Scientist: The target is an IS66 family transposase protein from Methanobrevibacter oralis, possibly a single domain.

Target sequence: MREIGFDHQHCTFHLLLNINEELREELKQIRKEYESNLKKQNPKLSETQIKKQSKNMINNYKIEINEYLSIFYKLFKKETYEEAIEYINFLKEKLINLSTNSSKILKEKILPRITKNTYTSLKKDTKEN

Starting binder: DDEDEDKEFLIELIEEVEELLNGPYSPDEMWERVLEIAFKAMKNFDWDDDDEEFREQKRILEFAFRKYKRKLRRARSSHHQ

Computed backbone of the complex, before any changes:
Amino acid sequence: MREIGFDHQHCTFHLLLNINEELREELKQIRKEYESNLKKQNPKLSETQIKKQSKNMINNYKIEINEYLSIFYKLFKKETYEEAIEYINFLKEKLINLSTNSSKILKEKILPRITKNTYTSLKKDTKEN
Amino acid sequence: DDEDEDKEFLIELIEEVEELLNGPYSPDEMWERVLEIAFKAMKNFDWDDDDEEFREQKRILEFAFRKYKRKLRRARSSHHQ
Repeated sequence: MREIGFDHQHCTFHLLLNINEELREELKQIRKEYESNLKKQNPKLSETQIKKQSKNMINNYKIEINEYLSIFYKLFKKETYEEAIEYINFLKEKLINLSTNSSKILKEKILPRITKNTYTSLKKDTKEN
Repeated sequence: DDEDEDKEFLIELIEEVEELLNGPYSPDEMWERVLEIAFKAMKNFDWDDDDEEFREQKRILEFAFRKYKRKLRRARSSHHQ
């Protein structure tokens, strides 16, 4: 067995961590903008009340994102290039048909990466080498 | 009680990494578990944590992955004892 397979596994691992990091940063930005607007519209709210309301607002994003991520990661378990390509198309159709605010985040952060990095990783099936 | 849940998740993540490193897994099984560990971190990511807790989770995962790669390279070089 060759070391080449481990280098591609490393790229996949970092892809997942990078997606996670970018999703976190985007949600933090959205939360901060929501809190700023909440303060402007409701200057009597305490910092604790603002944090609780913003946490409730962002929780819906977290739930929706986690639902999509639970099917997304199965891409990396596909055994053949053909299965992976078909699953990529399924993931793209699922994403295009989402109509929530979290769908914008997912489209911006995941869709470009599915096309670019997944093809590279899955073209070099390490089990056959 | 969200702070306690974050600490419990990090402890569970560390325990899964230790099982990966010390367990009797084949190379393919180790890769499958690395993917599952990384994905659990993605799914259970707490957007309320400050950046230091997030960076610590990422450091733990990267450390585990590097140890995993070294163990697999050594096992393959030393005739899989």

Colleague: The structures and binding effects here may be plausible, but all are computed, not measured.

Scientist: What about the binder mutations D2S, F54V, F65H and R73Y? The starting design has no reliable pose, so their original contacts are unknown.

Colleague: Together they are predicted to be damaging. The pose remains uncertain, offering no explanation, and the start stays as the parent sequence.

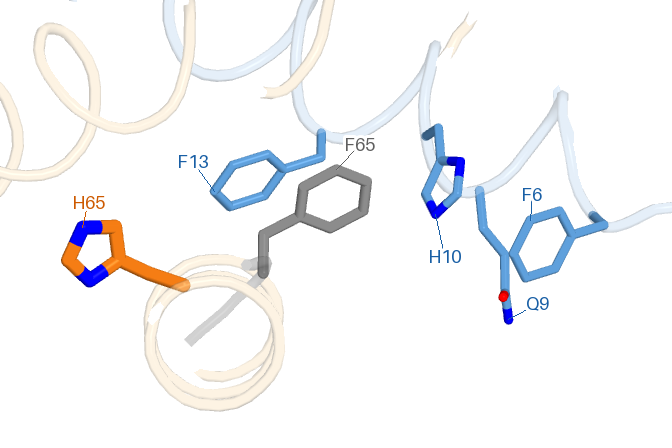
F65H near target F6, Q9, H10 and F13, with the old side chain gray, the new orange and target residues blue. These views use one predicted model apiece and draw its polar contacts as dashes; some don't hold up in repeat predictions, and the text doesn't count them.

Scientist: And K43Q with R73E, again without known contacts?

Colleague: This candidate is predicted to be advantageous and becomes the parent sequence. A pose emerges, with binder Q43 packing against target N66 and making a backbone hydrogen bond there, while binder E73 has no lasting contact. Neutral glutamine may suit that spot better than lysine, though neither mutation is isolated.

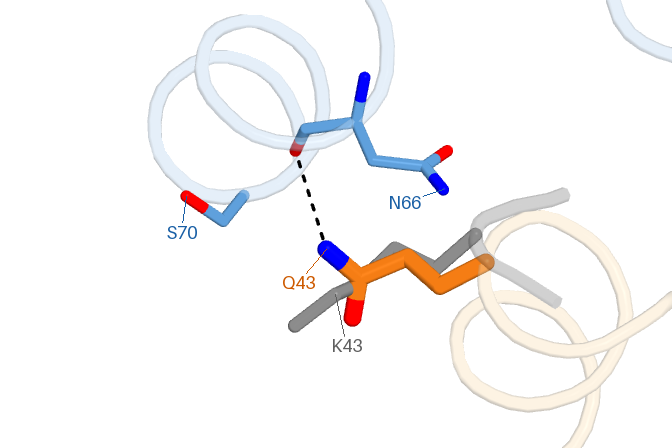
K43Q beside target N66 and S70.

Scientist: Next come E36M, F39Y, Q43G and E62D. On the target, E36 bonds with Y73 and K77, F39 packs against L69, S70 and Y73, Q43 holds N66, and E62 grazes F13 and L17.

Colleague: The set is predicted to be severely damaging, and no dependable pose survives. Removing both an acid and the glutamine side chain could be responsible.

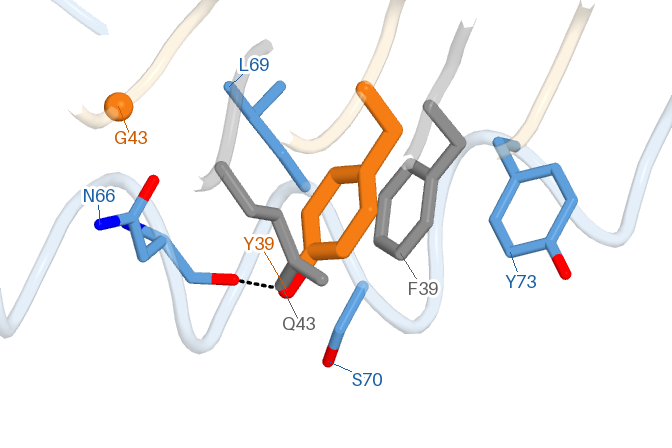
F39Y and Q43G with target N66, L69, S70 and Y73.

Scientist: What of E32S and E36D? E32 brushes target Y73, while E36 has a backbone hydrogen bond to it and a salt bridge to target K77.

Colleague: They are predicted to be advantageous, so both join the parent sequence. S32 lightly touches Y73 and K77; D36 keeps both bonds and adds another to Y73. Binder A41 and Q43 gain hydrogen bonds to target N20 and S70, respectively. Shorter side chains may let this helix sit closer.

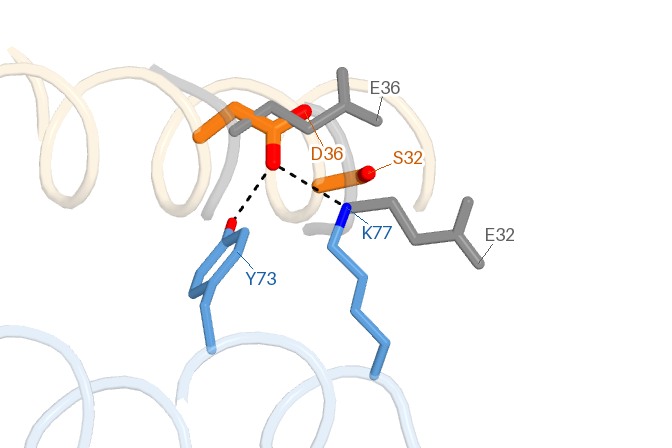
E36D and E32S beside target Y73 and K77.

Scientist: How about D28E and D48P? D28 has no lasting contact, and loop residue D48 forms salt bridges with target R31 and K55.

Colleague: Heavily damaging, the prediction says. E28 stays unengaged, and P48 has only a backbone hydrogen bond to target R24. Binder D51 also nears target E25, a like charge. The loop probably needs its acid against those basic residues.

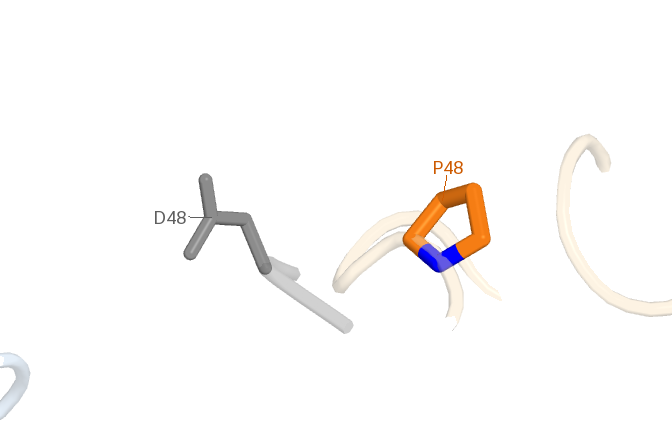
D48P, with the old binder laid onto the new pose and no target residue near enough to draw.

Scientist: Then F39L and A41R? F39 rests on target L69, S70 and Y73, and A41 has its backbone bond to target N20.

Colleague: This pair is predicted to be strongly damaging. L39 no longer reaches L69, and R41 loses contact. Leucine may underfill the ring's space, or arginine may fit poorly.

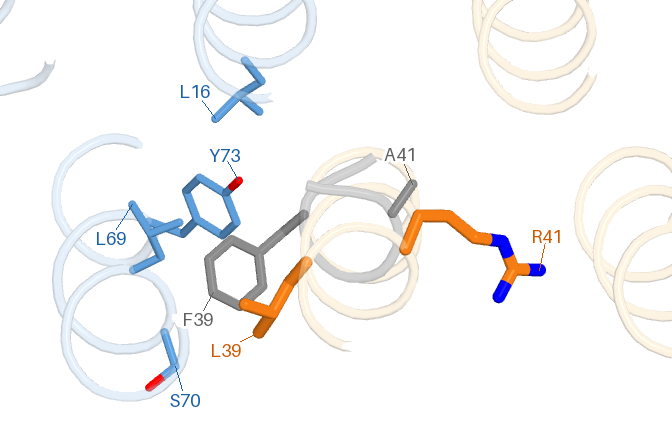
F39L and A41R with target L16, L69, S70 and Y73.

Scientist: Consider L35V, A41V, D46T and L61F. On the target, L35 touches L16 and Y73, A41 bonds to N20, D46 pairs with K62, and L61 lies against F13 and L17.

Colleague: The candidate is predicted to be very damaging and cannot be placed reliably. Altered packing or the lost charge might explain it.

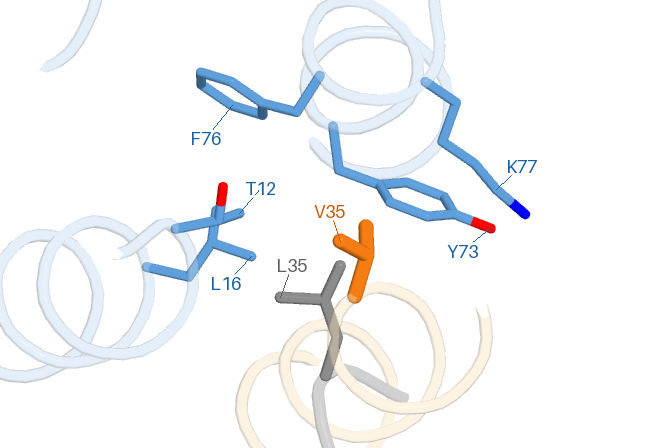
L35V among target T12, L16, Y73, F76 and K77.

Scientist: What about D28L and R76D? D28 is unengaged, and R76 only skims target M1, R2 and E3.

Colleague: They are predicted to be badly damaging. Neither new residue holds the target, and backbone bonds to target Y73 and N20 disappear elsewhere. The local contacts don't explain so large an effect.

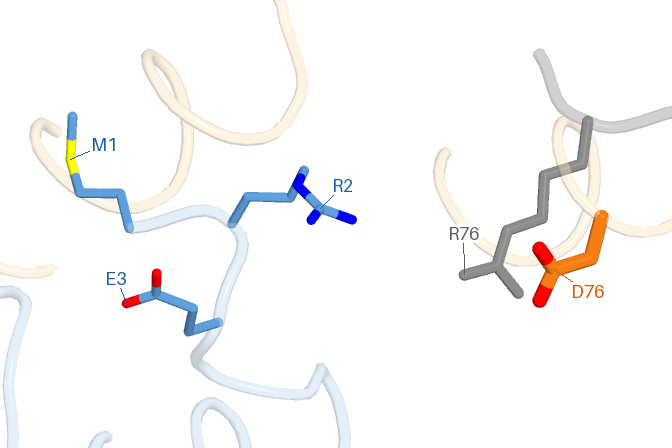
R76D near target M1, R2 and E3.

Scientist: Suppose R76D, at that same glancing contact, accompanies Y25L, a loop position with no steady partner?

Colleague: That too is predicted to be severely damaging. Neither makes lasting contact, and the same backbone bonds vanish. The shared R76D is the suspect, though its mechanism is unclear.

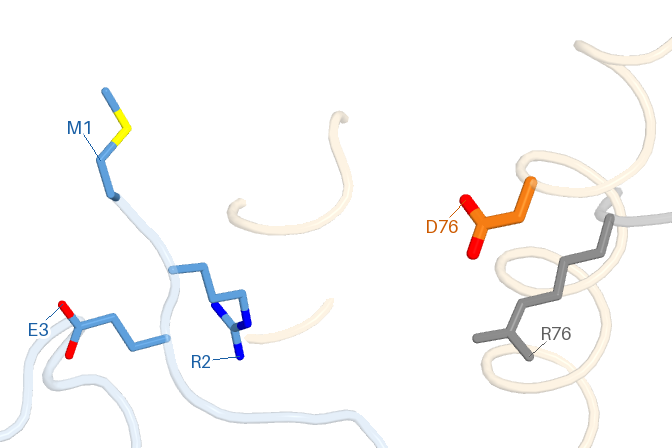
R76D with target M1, R2 and E3 alongside.

Scientist: And W31L with F54H? W31 packs against target Q9 and T12, and F54 against target N20, E21 and R24.

Colleague: The combination is predicted to be damaging. L31 instead meets target D125 and T126. H54 hydrogen-bonds to E21 and keeps R24 but loses N20. The new bond may not repay the lost hydrophobic surface.

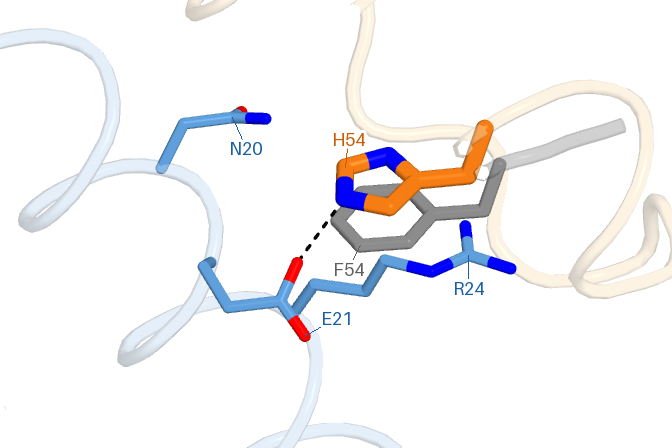
F54H beside target N20, E21 and R24.

Scientist: What of D36E and Q43N? D36 binds target Y73 and K77, while Q43 hydrogen-bonds to target N66 and S70.

Colleague: These are predicted to be highly damaging, leaving no trustworthy pose. An earlier parent sequence had a pose with E36, so asparagine's shorter reach seems the likelier cause.

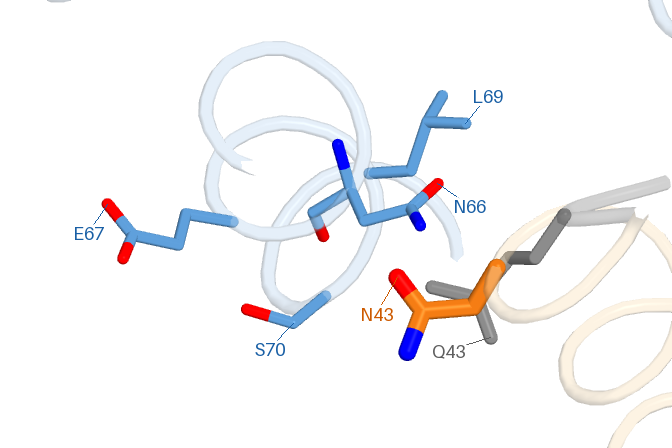
Q43N with target N66, E67, L69 and S70.

Scientist: How do L35I and K69R fare? L35 contacts target L16 and Y73, and K69 leans on target F6.

Colleague: Their effect is predicted to be damaging. Both keep their packing partners, but I35 loses the backbone bond to Y73, and binder A38 and Y68 leave target F13 and F6, respectively. Isoleucine's branching near the backbone may shift the helix.

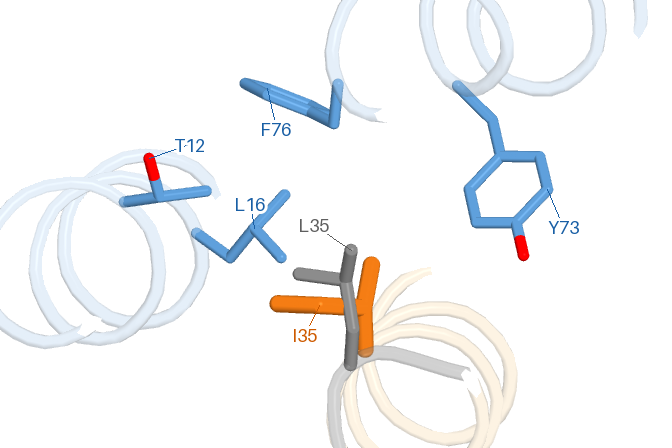
L35I among target T12, L16, Y73 and F76.

Scientist: Next, V34G and F45I? V34 touches target F13, and F45 nestles among target L23, R24, L27, K62, I65 and N66.

Colleague: A strongly damaging pair, by prediction, with no reliable pose. Glycine removes packing and may loosen the helix, while isoleucine may be the wrong shape for the pocket.

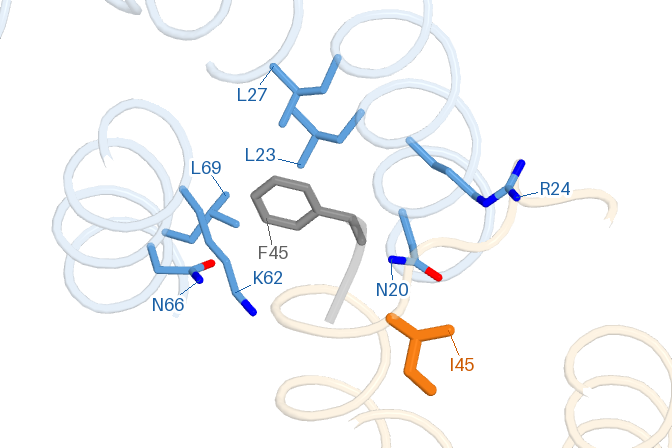
F45I, laid onto the parent sequence's pose, among target N20, L23, R24, L27, K62, N66 and L69.

Scientist: What if W31L comes with F54Y? The original rings cover target Q9 and T12, and N20, E21 and R24, respectively.

Colleague: It is predicted to be damaging. L31 retains only Q9, while Y54 packs against E21 and R24 and hydrogen-bonds to E21, but loses N20. Losing tryptophan's bulk could explain both W31L candidates, as could added polarity at binder position 54.

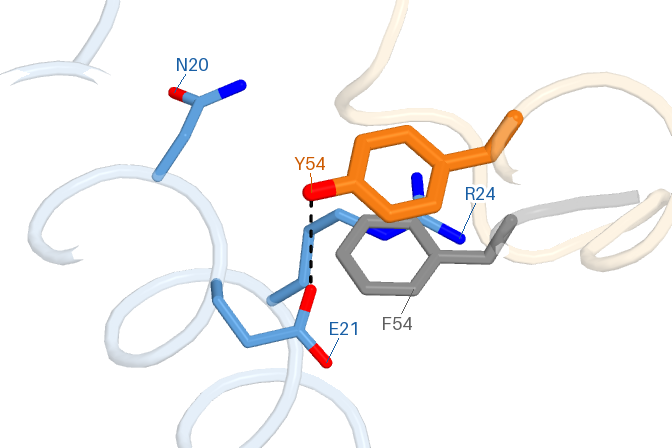
F54Y beside target N20, E21 and R24.

Scientist: And D50H with L61I? D50 grazes target R24, and L61 packs against target F13 and L17.

Colleague: Damaging is the prediction. H50 has no steady partner, and I61 keeps F13 but loses L17. Leucine's shape may span that patch better, though the lost acid could also matter.

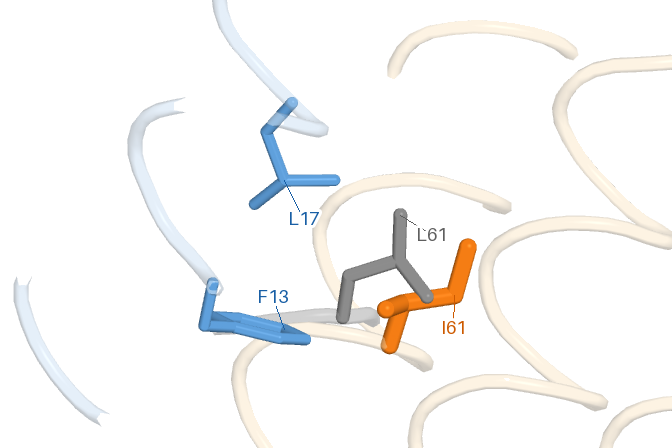
L61I near target F13 and L17.

Scientist: What about F39L with E62D? F39 covers target L69, S70 and Y73, while E62 just reaches target F13 and L17.

Colleague: They are predicted to be severely damaging, and the pose becomes uncertain. Every candidate replacing F39 fares much worse, suggesting that phenylalanine matters, although it never changes alone.

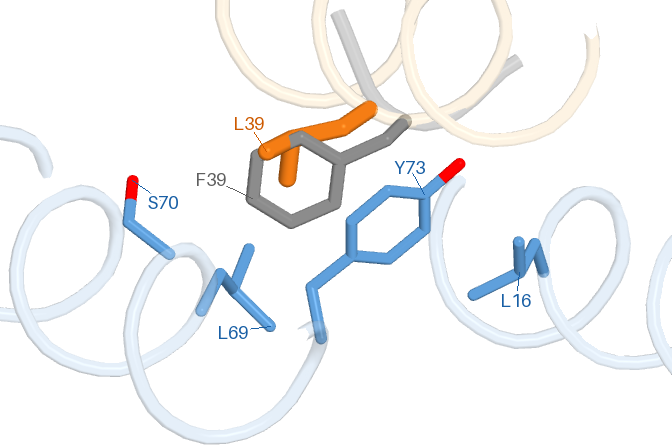
F39L with target L16, L69, S70 and Y73.

Scientist: How about A38L, F45M, W47E and K69E? On the target, A38 touches F13, F45 fills the pocket around L23 and L27, W47 brushes R24, and K69 meets F6.

Colleague: This candidate is predicted to be strongly advantageous, and all four mutations enter the parent sequence. L38 covers target F13 and L16. M45 packs against target L23 and R24, with a backbone bond to K62. E47 lies along target L27, K28, R31 and I58 and forms salt bridges with R31, K55 and K62. E69 still touches F6.

Charge matching and fuller packing probably help, though no mutation can be credited alone. The backbone bonds to target Y73 disappear here too, so they seem dispensable.

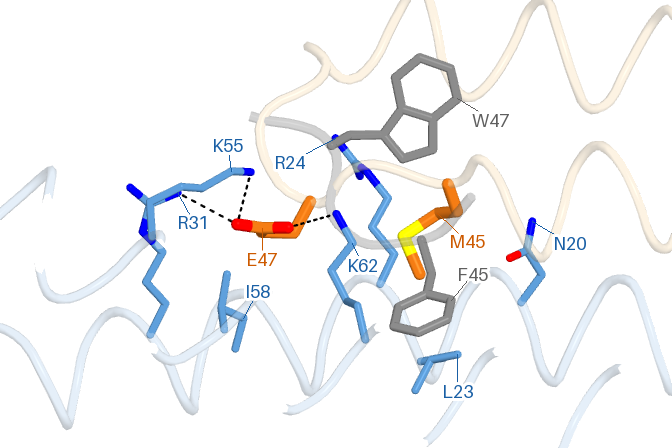
F45M and W47E among target N20, L23, R24, R31, K55, I58 and K62.

Scientist: Which design is best overall?

Colleague: That last one, carrying E32S, E36D, A38L, K43Q, F45M, W47E, K69E and R73E. It has a confident modelled interface and is predicted to be far better than the start.

Final binder: DDEDEDKEFLIELIEEVEELLNGPYSPDEMWSRVLDILFKAMQNMDEDDDDEEFREQKRILEFAFRKYERKLERARSSHHQ

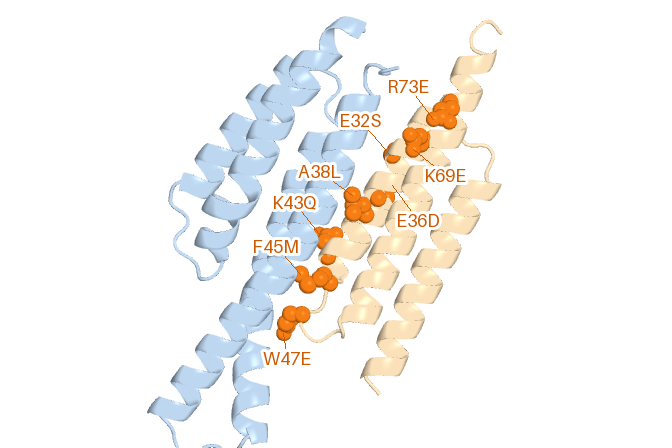
The final complex, with the target pale blue, the binder pale orange and side chains differing from the start as orange spheres.

Scientist: So what does this target want from a binder?

Colleague: The predictions favor hydrophobic side chains along the binder's second helix: W31, V34, L35, L38, F39 and M42 cover target Q9, F13, L16, L69, Y73 and F76. From the third helix, F54 rests on target N20, E21 and R24, L61 on L17, and F65 and Y68 on F6.

They also favor short polar S32 and D36 near target Y73 and K77, and Q43 reaching target N66 and S70. Flexible, hydrophobic M45 sits against target L23, while acidic D46, E47, D48 and D51 face the target's basic R24, K28, R31, K55 and K62.

Since mutations always come in groups, the cautions are tentative. In the binder, avoid shrinking W31, V34, F39 or Q43, putting valine or isoleucine at 35, putting isoleucine at 45 or 61, making F54 more polar, removing the loop's acids, or reversing the charge of R76.